# Shaping a minibinder against pyridoxamine 5'-phosphate oxidase

We began with a 67-residue minibinder lying strand to strand against its target, pyridoxamine 5'-phosphate oxidase from Pseudomonadota. Every structure and outcome here was computed, and none was measured.

Target sequence: MSSHRVHDSRRENRMLDWDQLECEVPAITTVGRQLLERNEVAFLATVSASGRPRLHPFVPRIVDGKLLAFVLDSSPKIGDLRVRRQYSMHTMPGDEDEEFFVSGEASEIDQQVVLRSAAADAMGFATGVDAHHILFEFRFDRALHTRWLDFGTP

Starting binder: MILKEIQIIFPLEKLEDPEIQKEIKEAYEAFQKLANEKLKVTASLTEEVDKDGAIARVTIRLEEKEN

Structure prediction before any mutation:
């Protein structure tokens, strides 16, 4: 259901998907998409049940307006994400040390056959995805892009 | 080592505003007058959105050169 979280107050229910983020800040997401495509691997930070941070490489892709990734059910990160949905992600640095960073909450996607198939194709997993690969969406409460400015060679 | 730093913070939608861009350039040029064989000026732009809104931050620094 769900229409919109029309609950006024602040923007506290602003856990955006990629399309919503792109609508609000296209300049940031244009660069973020380029950095994610340049290096298919990014770094995911999760928090264990005991509060210990973990850092993982993972393969996120933008599919159907969502940032998605498969997580193996044997990986430590699945326990973290199921208990403490909070995450951060940082792209690998670009050639000019550009940074793209997002944070928010991850949600397990219930068996959505069409979306799961599209995600598998987008991530190159068409023949390797099975029931142990759990699909997660990563939604955003914050996004950031930093780059160096050039005013002419000093 | 960073000897001096200034940050110019403004709403993200004003990133292309000519007066904002002029202010940034003038600040950079003022820092460049302090540069020498041991000191360089660097500048970065951070664009950020969160629950409080979208901002841009230009950071200009005078710092020691490496090597």
């Amino acid at each position: 259901m769900s229409s919109h979280r029309v609950h006024d107050s602040r923007r506290e229910n602003r856990m955006l998907d990629w399309d919503q983020l792109e609508c609000e800040v296209p300049a940031i997401t244009t660069v973020g998409r380029q950095l994610l495509e340049r290096n298919e691997v990014a770094f995911l930070a999760t928090v264990s049940a005991s509060g210990r941070p973990r850092l993982h490489p993972f393969v996120p892709r933008i599919v159907d307006g969502k940032l998605l990734a498969f997580v193996l059910d044997s990986s430590p990160k699945i326990g973290d994400l199921r208990v403490r949905r909070q995450y951060s992600m940082h792209t690998m640095p670009g050639d000019e040390d550009e940074e793209f960073f997002v944070s928010g909450e991850a949600s397990e996607i219930d068996q959505q056959v069409v979306l799961r198939s599209a995600a598998a194709d987008a991530m190159g997993f068409a023949t390797g995805v099975d029931a142990h690969h759990i699909l997660f969406e990563f939604r955003f409460d914050r996004a950031l892009h930093t780059r160096w400015l050039d005013f002419g060679t000093p | 080592m960073i000897l001096k730093e200034i940050q110019i913070i403004f709403p993200l939608e004003k990133l292309e505003d000519p007066e904002i861009q002029k202010e940034i350039k003038e600040a950079y040029e003022a820092f460049q007058k302090l540069a020498n064989e041991k000191l360089k000026v660097t500048a970065s732009l951070t664009e950020e959105v969160d629950k409080d809104g979208a901002i841009a931050r230009v950071t200009i620094r005078l710092e020691e050169k490496e090597n």

The binder's second strand paired with the target through backbone hydrogen bonds: Ala43 to target Leu149, Leu45 to Arg147, Glu47 to His145 and Val49 to Ala143. At one end, binder Glu48 formed a salt bridge with target Arg142. At the other, Ile24 and Tyr28 of the binder's first helix rested against target Phe151.

Each variant was made from the best design up to that point, which we will call the working design.

## E48Y

Against the starting design, E48Y was predicted to leave binding about unchanged. Tyrosine gave up the salt bridge to target Arg142 but still touched Leu144. Meanwhile, binder Glu47 gained a hydrogen bond to target His145, and binder Ala43 lost touch with target Phe151. The salt bridge seemed dispensable, but we kept the starting design.

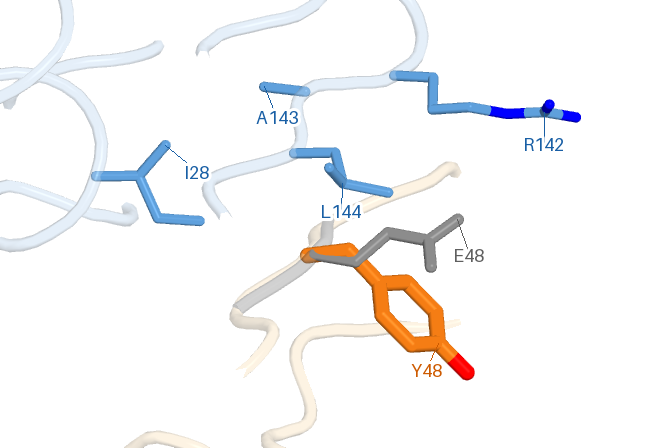
E48Y near target Arg142 and Leu144, with the old side chain gray, the new one orange and target residues blue. Here and below, any dashes link polar atoms that lie close in one sampled model; only those that persist from model to model count as bonds in the text.

## E47F

The E47F variant's predicted affinity sank far below the working design's. Glutamate had lain against target Ile28, while phenylalanine left the binder without a reliable placement. A rigid ring may fit poorly between the target's helix and strand.

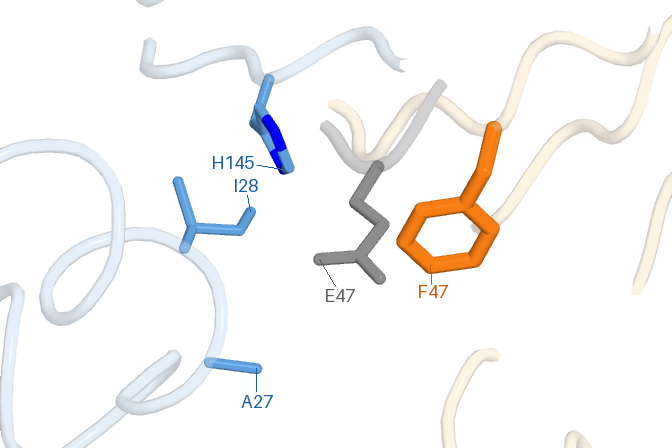
E47F laid onto the earlier pose, beside target Ala27, Ile28 and His145.

## K25R

With K25R, the complex was expected to form about as readily. This helix lysine had only grazed target Phe151, and arginine made no lasting contact, so the exchange of positive side chains had little to disturb.

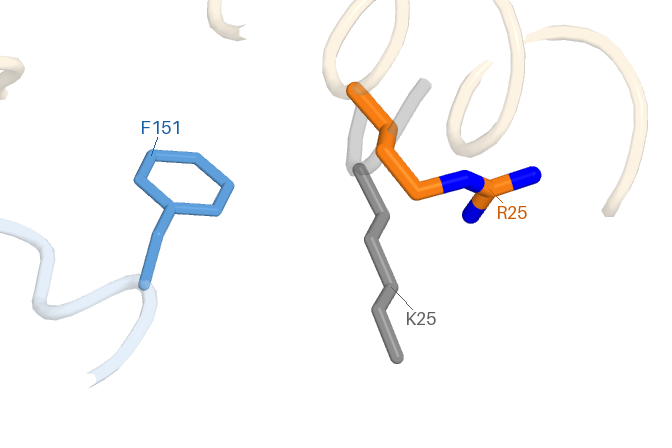
K25R shown with target Phe151.

## A43L/V49E

A43L/V49E was predicted to make a far poorer binder. Ala43 had nestled against target Leu149 and Phe151, and Val49 against Val25 and Ala143; afterwards, no dependable arrangement emerged. Extra bulk at 43, a charge in the nonpolar site at 49, or both could have been responsible.

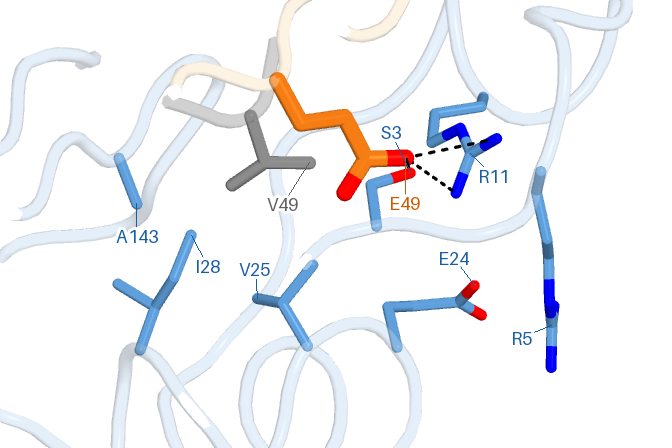
V49E among target residues including Val25, Ile28 and Ala143.

## L45I

The L45I variant's computed affinity stayed roughly level. Isoleucine preserved the backbone bond to target Arg147 and the contact with Leu149, and also leaned on Arg147. A hydrophobic side chain of equal size apparently served equally well, and leucine stayed.

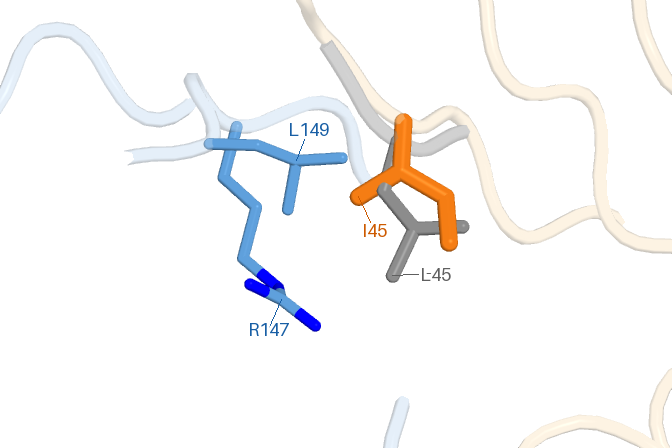
L45I beside target Arg147 and Leu149.

## E48M/D50L

With E48M/D50L, the complex was expected to form far less readily, and its geometry became uncertain. Both acidic residues had contacted target Arg142. Since E48Y had lost the salt bridge harmlessly, suspicion fell on losing Asp50 or both charges together, though neither replacement was tested alone.

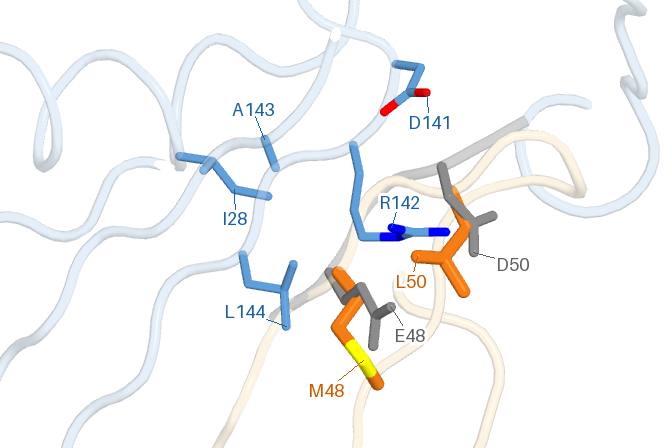
E48M/D50L near target Asp141, Arg142 and Leu144.

## Y28N/A43P

Y28N/A43P was predicted to leave a poorer binder. Asn28 still reached target Phe151, and Pro43 retained alanine's contacts, including a backbone bond to target Leu149, so the contacts did not explain the decline. Asparagine offers less nonpolar surface and proline suits strands poorly; either might have mattered.

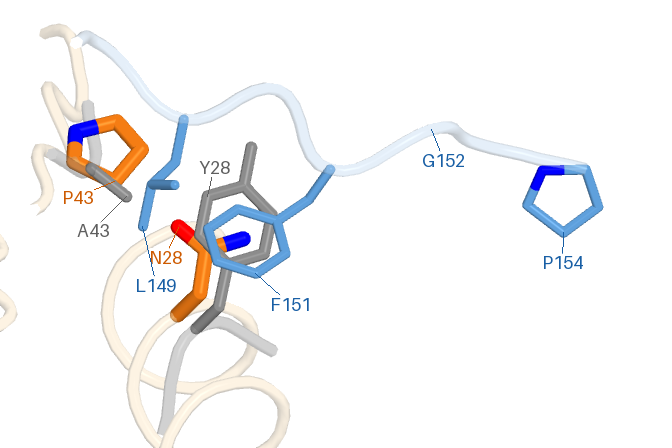
Y28N/A43P near target Leu149 and Phe151.

## L45A

The L45A variant's modelled affinity fell below the working design's. Alanine kept the backbone bond and touched target Arg147 and Leu149, and binder Glu47 even gained a salt bridge to Arg147. A methyl group probably buried too little surface to stand in for leucine.

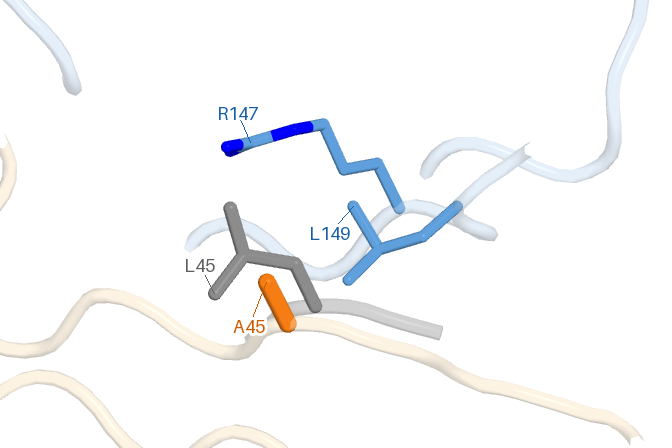
L45A beside target Arg147 and Leu149.

## L12T/L45W

With L12T/L45W, the complex was expected to form far less readily. The binder's loop residue Leu12 had brushed target Val25 and Ile28, and Leu45 had met Leu149; the variant could not be placed with confidence. Tryptophan may have crowded the paired strands, but the polar threonine could also have contributed.

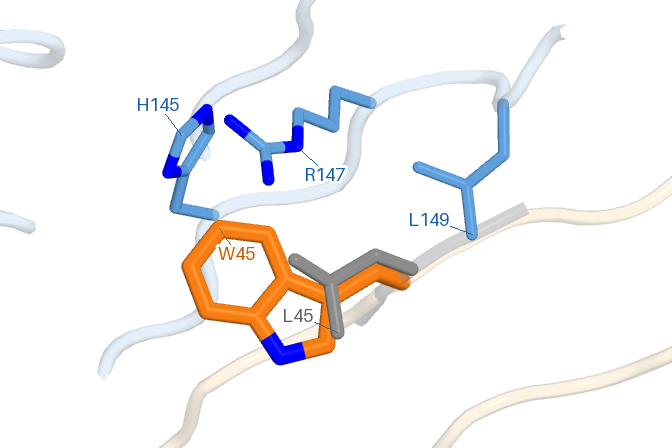
L45W with target His145, Arg147 and Leu149.

## E47K

E47K was predicted to make a better binder, and it became the working design. Lysine kept glutamate's backbone bond to target His145 and its contact with Ile28. It also lay along Ala27 and His145, adding hydrogen bonds to His145 and the Ala27 backbone. Nearby, binder Leu12 settled against target Val25 and Ile28, and binder Val49 reached Ile28.

Why might lysine suit this spot? Its slender, flexible chain can slip between helix and strand, and its amino tip can donate hydrogen bonds, which glutamate's carboxylate cannot.

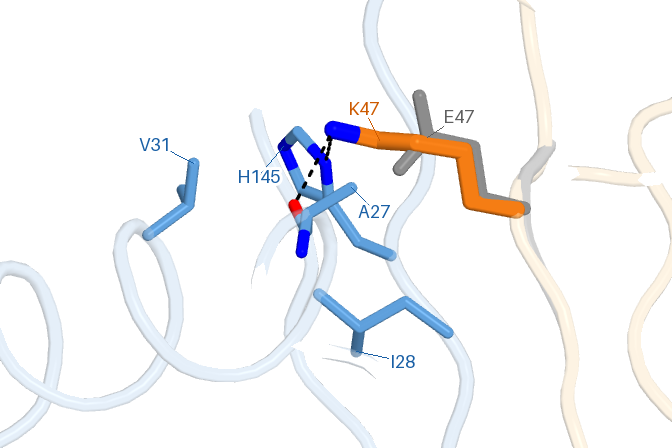
E47K among target Ala27, Ile28, Val31 and His145.

## S44K/E48Y

The S44K/E48Y variant's predicted affinity rose above the working design's, so both replacements were carried forward alongside Lys47. Serine had touched only target Trp148, whereas Lys44 also reached Thr146. Tyr48 traded the salt bridge for close contact with target Arg142, retaining Leu144, and binder Thr42 joined in against Trp148.

Larger side chains plausibly covered more of this face of the target strand. E48Y alone had been neutral, but that was before Lys47, so we could not assign the gain to Lys44.

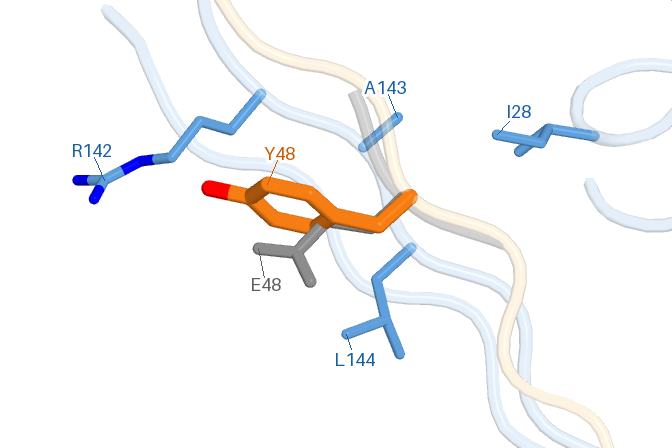
E48Y near target Arg142, Ala143 and Leu144.

## Y48F

With Y48F, the complex was expected to form about as readily. Phenylalanine covered target Arg142 and Leu144 as tyrosine had, suggesting that the hydroxyl added little. Tyr48 stayed.

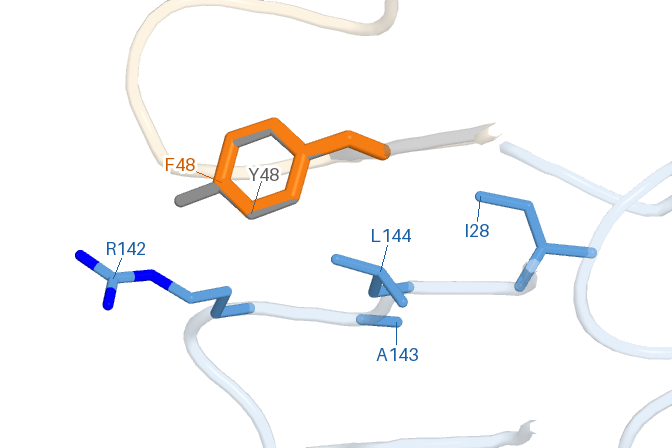
Y48F beside target Arg142 and Leu144.

## Y48A

Y48A was predicted to leave a poorer binder. Alanine still touched target Leu144 but no longer reached Arg142. In this background, the ring's broad surface apparently mattered.

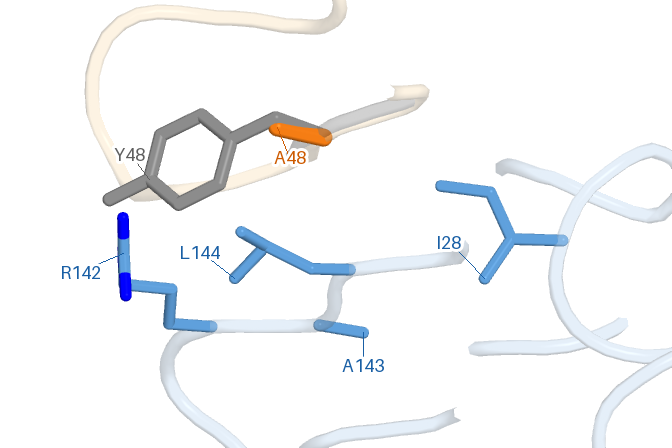
Y48A beside target Arg142 and Leu144.

## I24V/K25D

The I24V/K25D variant's computed affinity sank far below the working design's. Ile24 had rested on target Phe151, with Lys25 at its fringe, and neither new residue held a steady contact. The binder shifted, and its Thr42 left target Trp148. The shorter side chain, the reversed charge, or both may have unseated the helix.

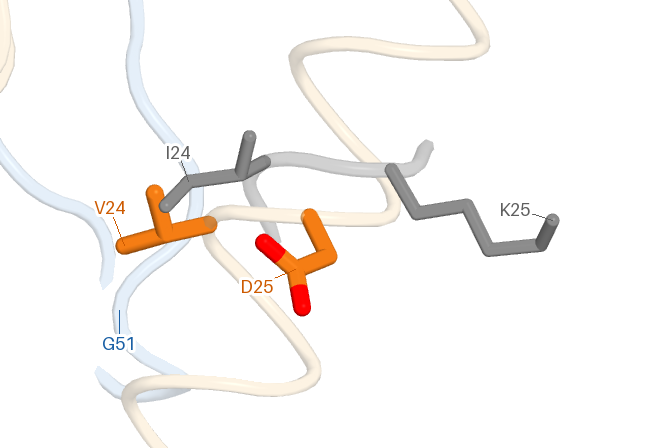
I24V/K25D, with the old binder laid onto the new pose and target Gly51 drawn.

## L12F/K47W

With L12F/K47W, the complex was expected to form far less readily, and no trustworthy placement remained. Leu12 and Lys47 had both lain against target Ala27 and Ile28. Two large rings may have overfilled that corner, and tryptophan lacked lysine's flexible amino tip, but their effects could not be separated.

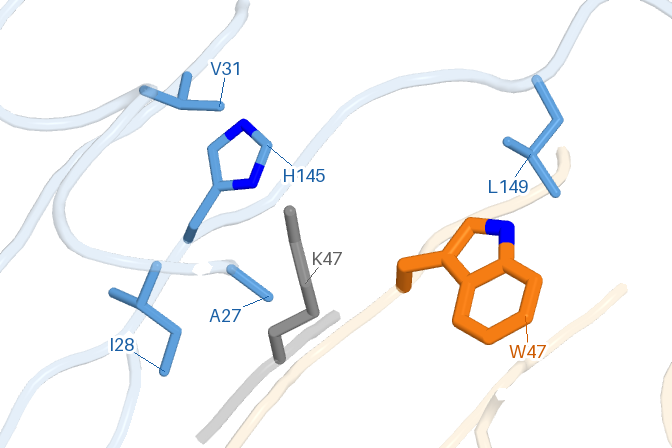
K47W laid onto the earlier pose, near target Ala27, Ile28, Val31 and His145.

## K47Y

K47Y was predicted to make a far poorer binder. Lysine's network with target Ala27, Ile28 and His145 gave way to an unresolved arrangement. Every aromatic tried here had fared badly, even one with a hydroxyl, which pointed to shape as the likely obstacle.

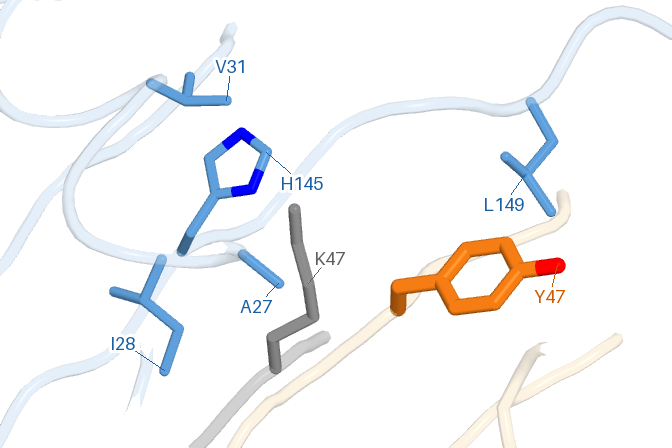
K47Y laid onto the earlier pose, near target Ala27, Ile28, Val31 and His145.

## T42S/L45I

The T42S/L45I variant's modelled affinity stayed about level. Ser42 still touched target Trp148, and Ile45 kept the backbone bond to Arg147 and the contact with Leu149, although binder Lys44 slipped off target Thr146. These conservative replacements seemed tolerated, and neither was adopted.

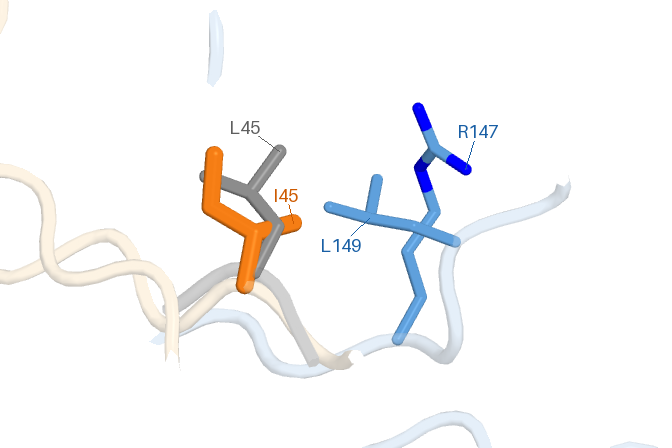
L45I with target Arg147 and Leu149.

## What this target wants from a binder

The best design overall carried S44K/E47K/E48Y. It was predicted to bind far better than the start, with a confidently modelled interface.

Final binder: MILKEIQIIFPLEKLEDPEIQKEIKEAYEAFQKLANEKLKVTAKLTKYVDKDGAIARVTIRLEEKEN

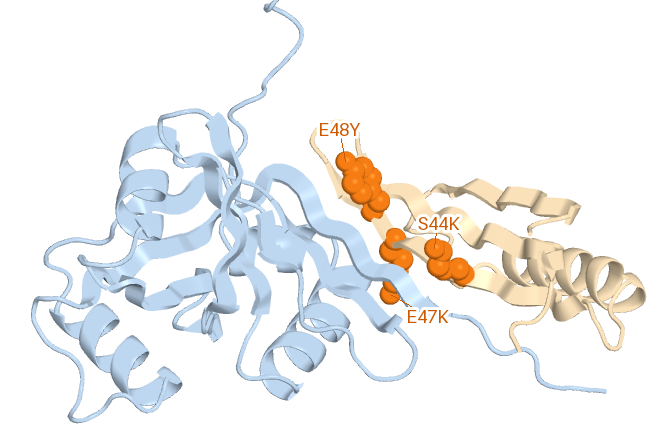
The whole final complex, with the target pale blue, the binder pale orange and side chains that differ from the start as orange spheres.

The predictions favored a binder strand paired along target Ala143 to Leu149, with side chains fitted to each site. Position 47 did best with a slender hydrogen-bond donor, lysine, reaching target Ala27 and His145. Position 45 suited leucine or isoleucine against target Leu149, and position 48 suited tyrosine or phenylalanine over Arg142 and Leu144. Lys44 beside target Trp148 belonged to the best combination, though it was never tested alone.

Nonpolar contacts held both ends: binder Leu12 and Val49 against target Val25 and Ile28, and binder Ile24, Tyr28 and Ala43 around target Phe151. These positions were changed only in paired replacements, all of which lowered predicted binding, so preserving them was the cautious choice. The clearest things to avoid, by these predictions, were aromatic rings at 47 and trimming 45 or 48 to alanine.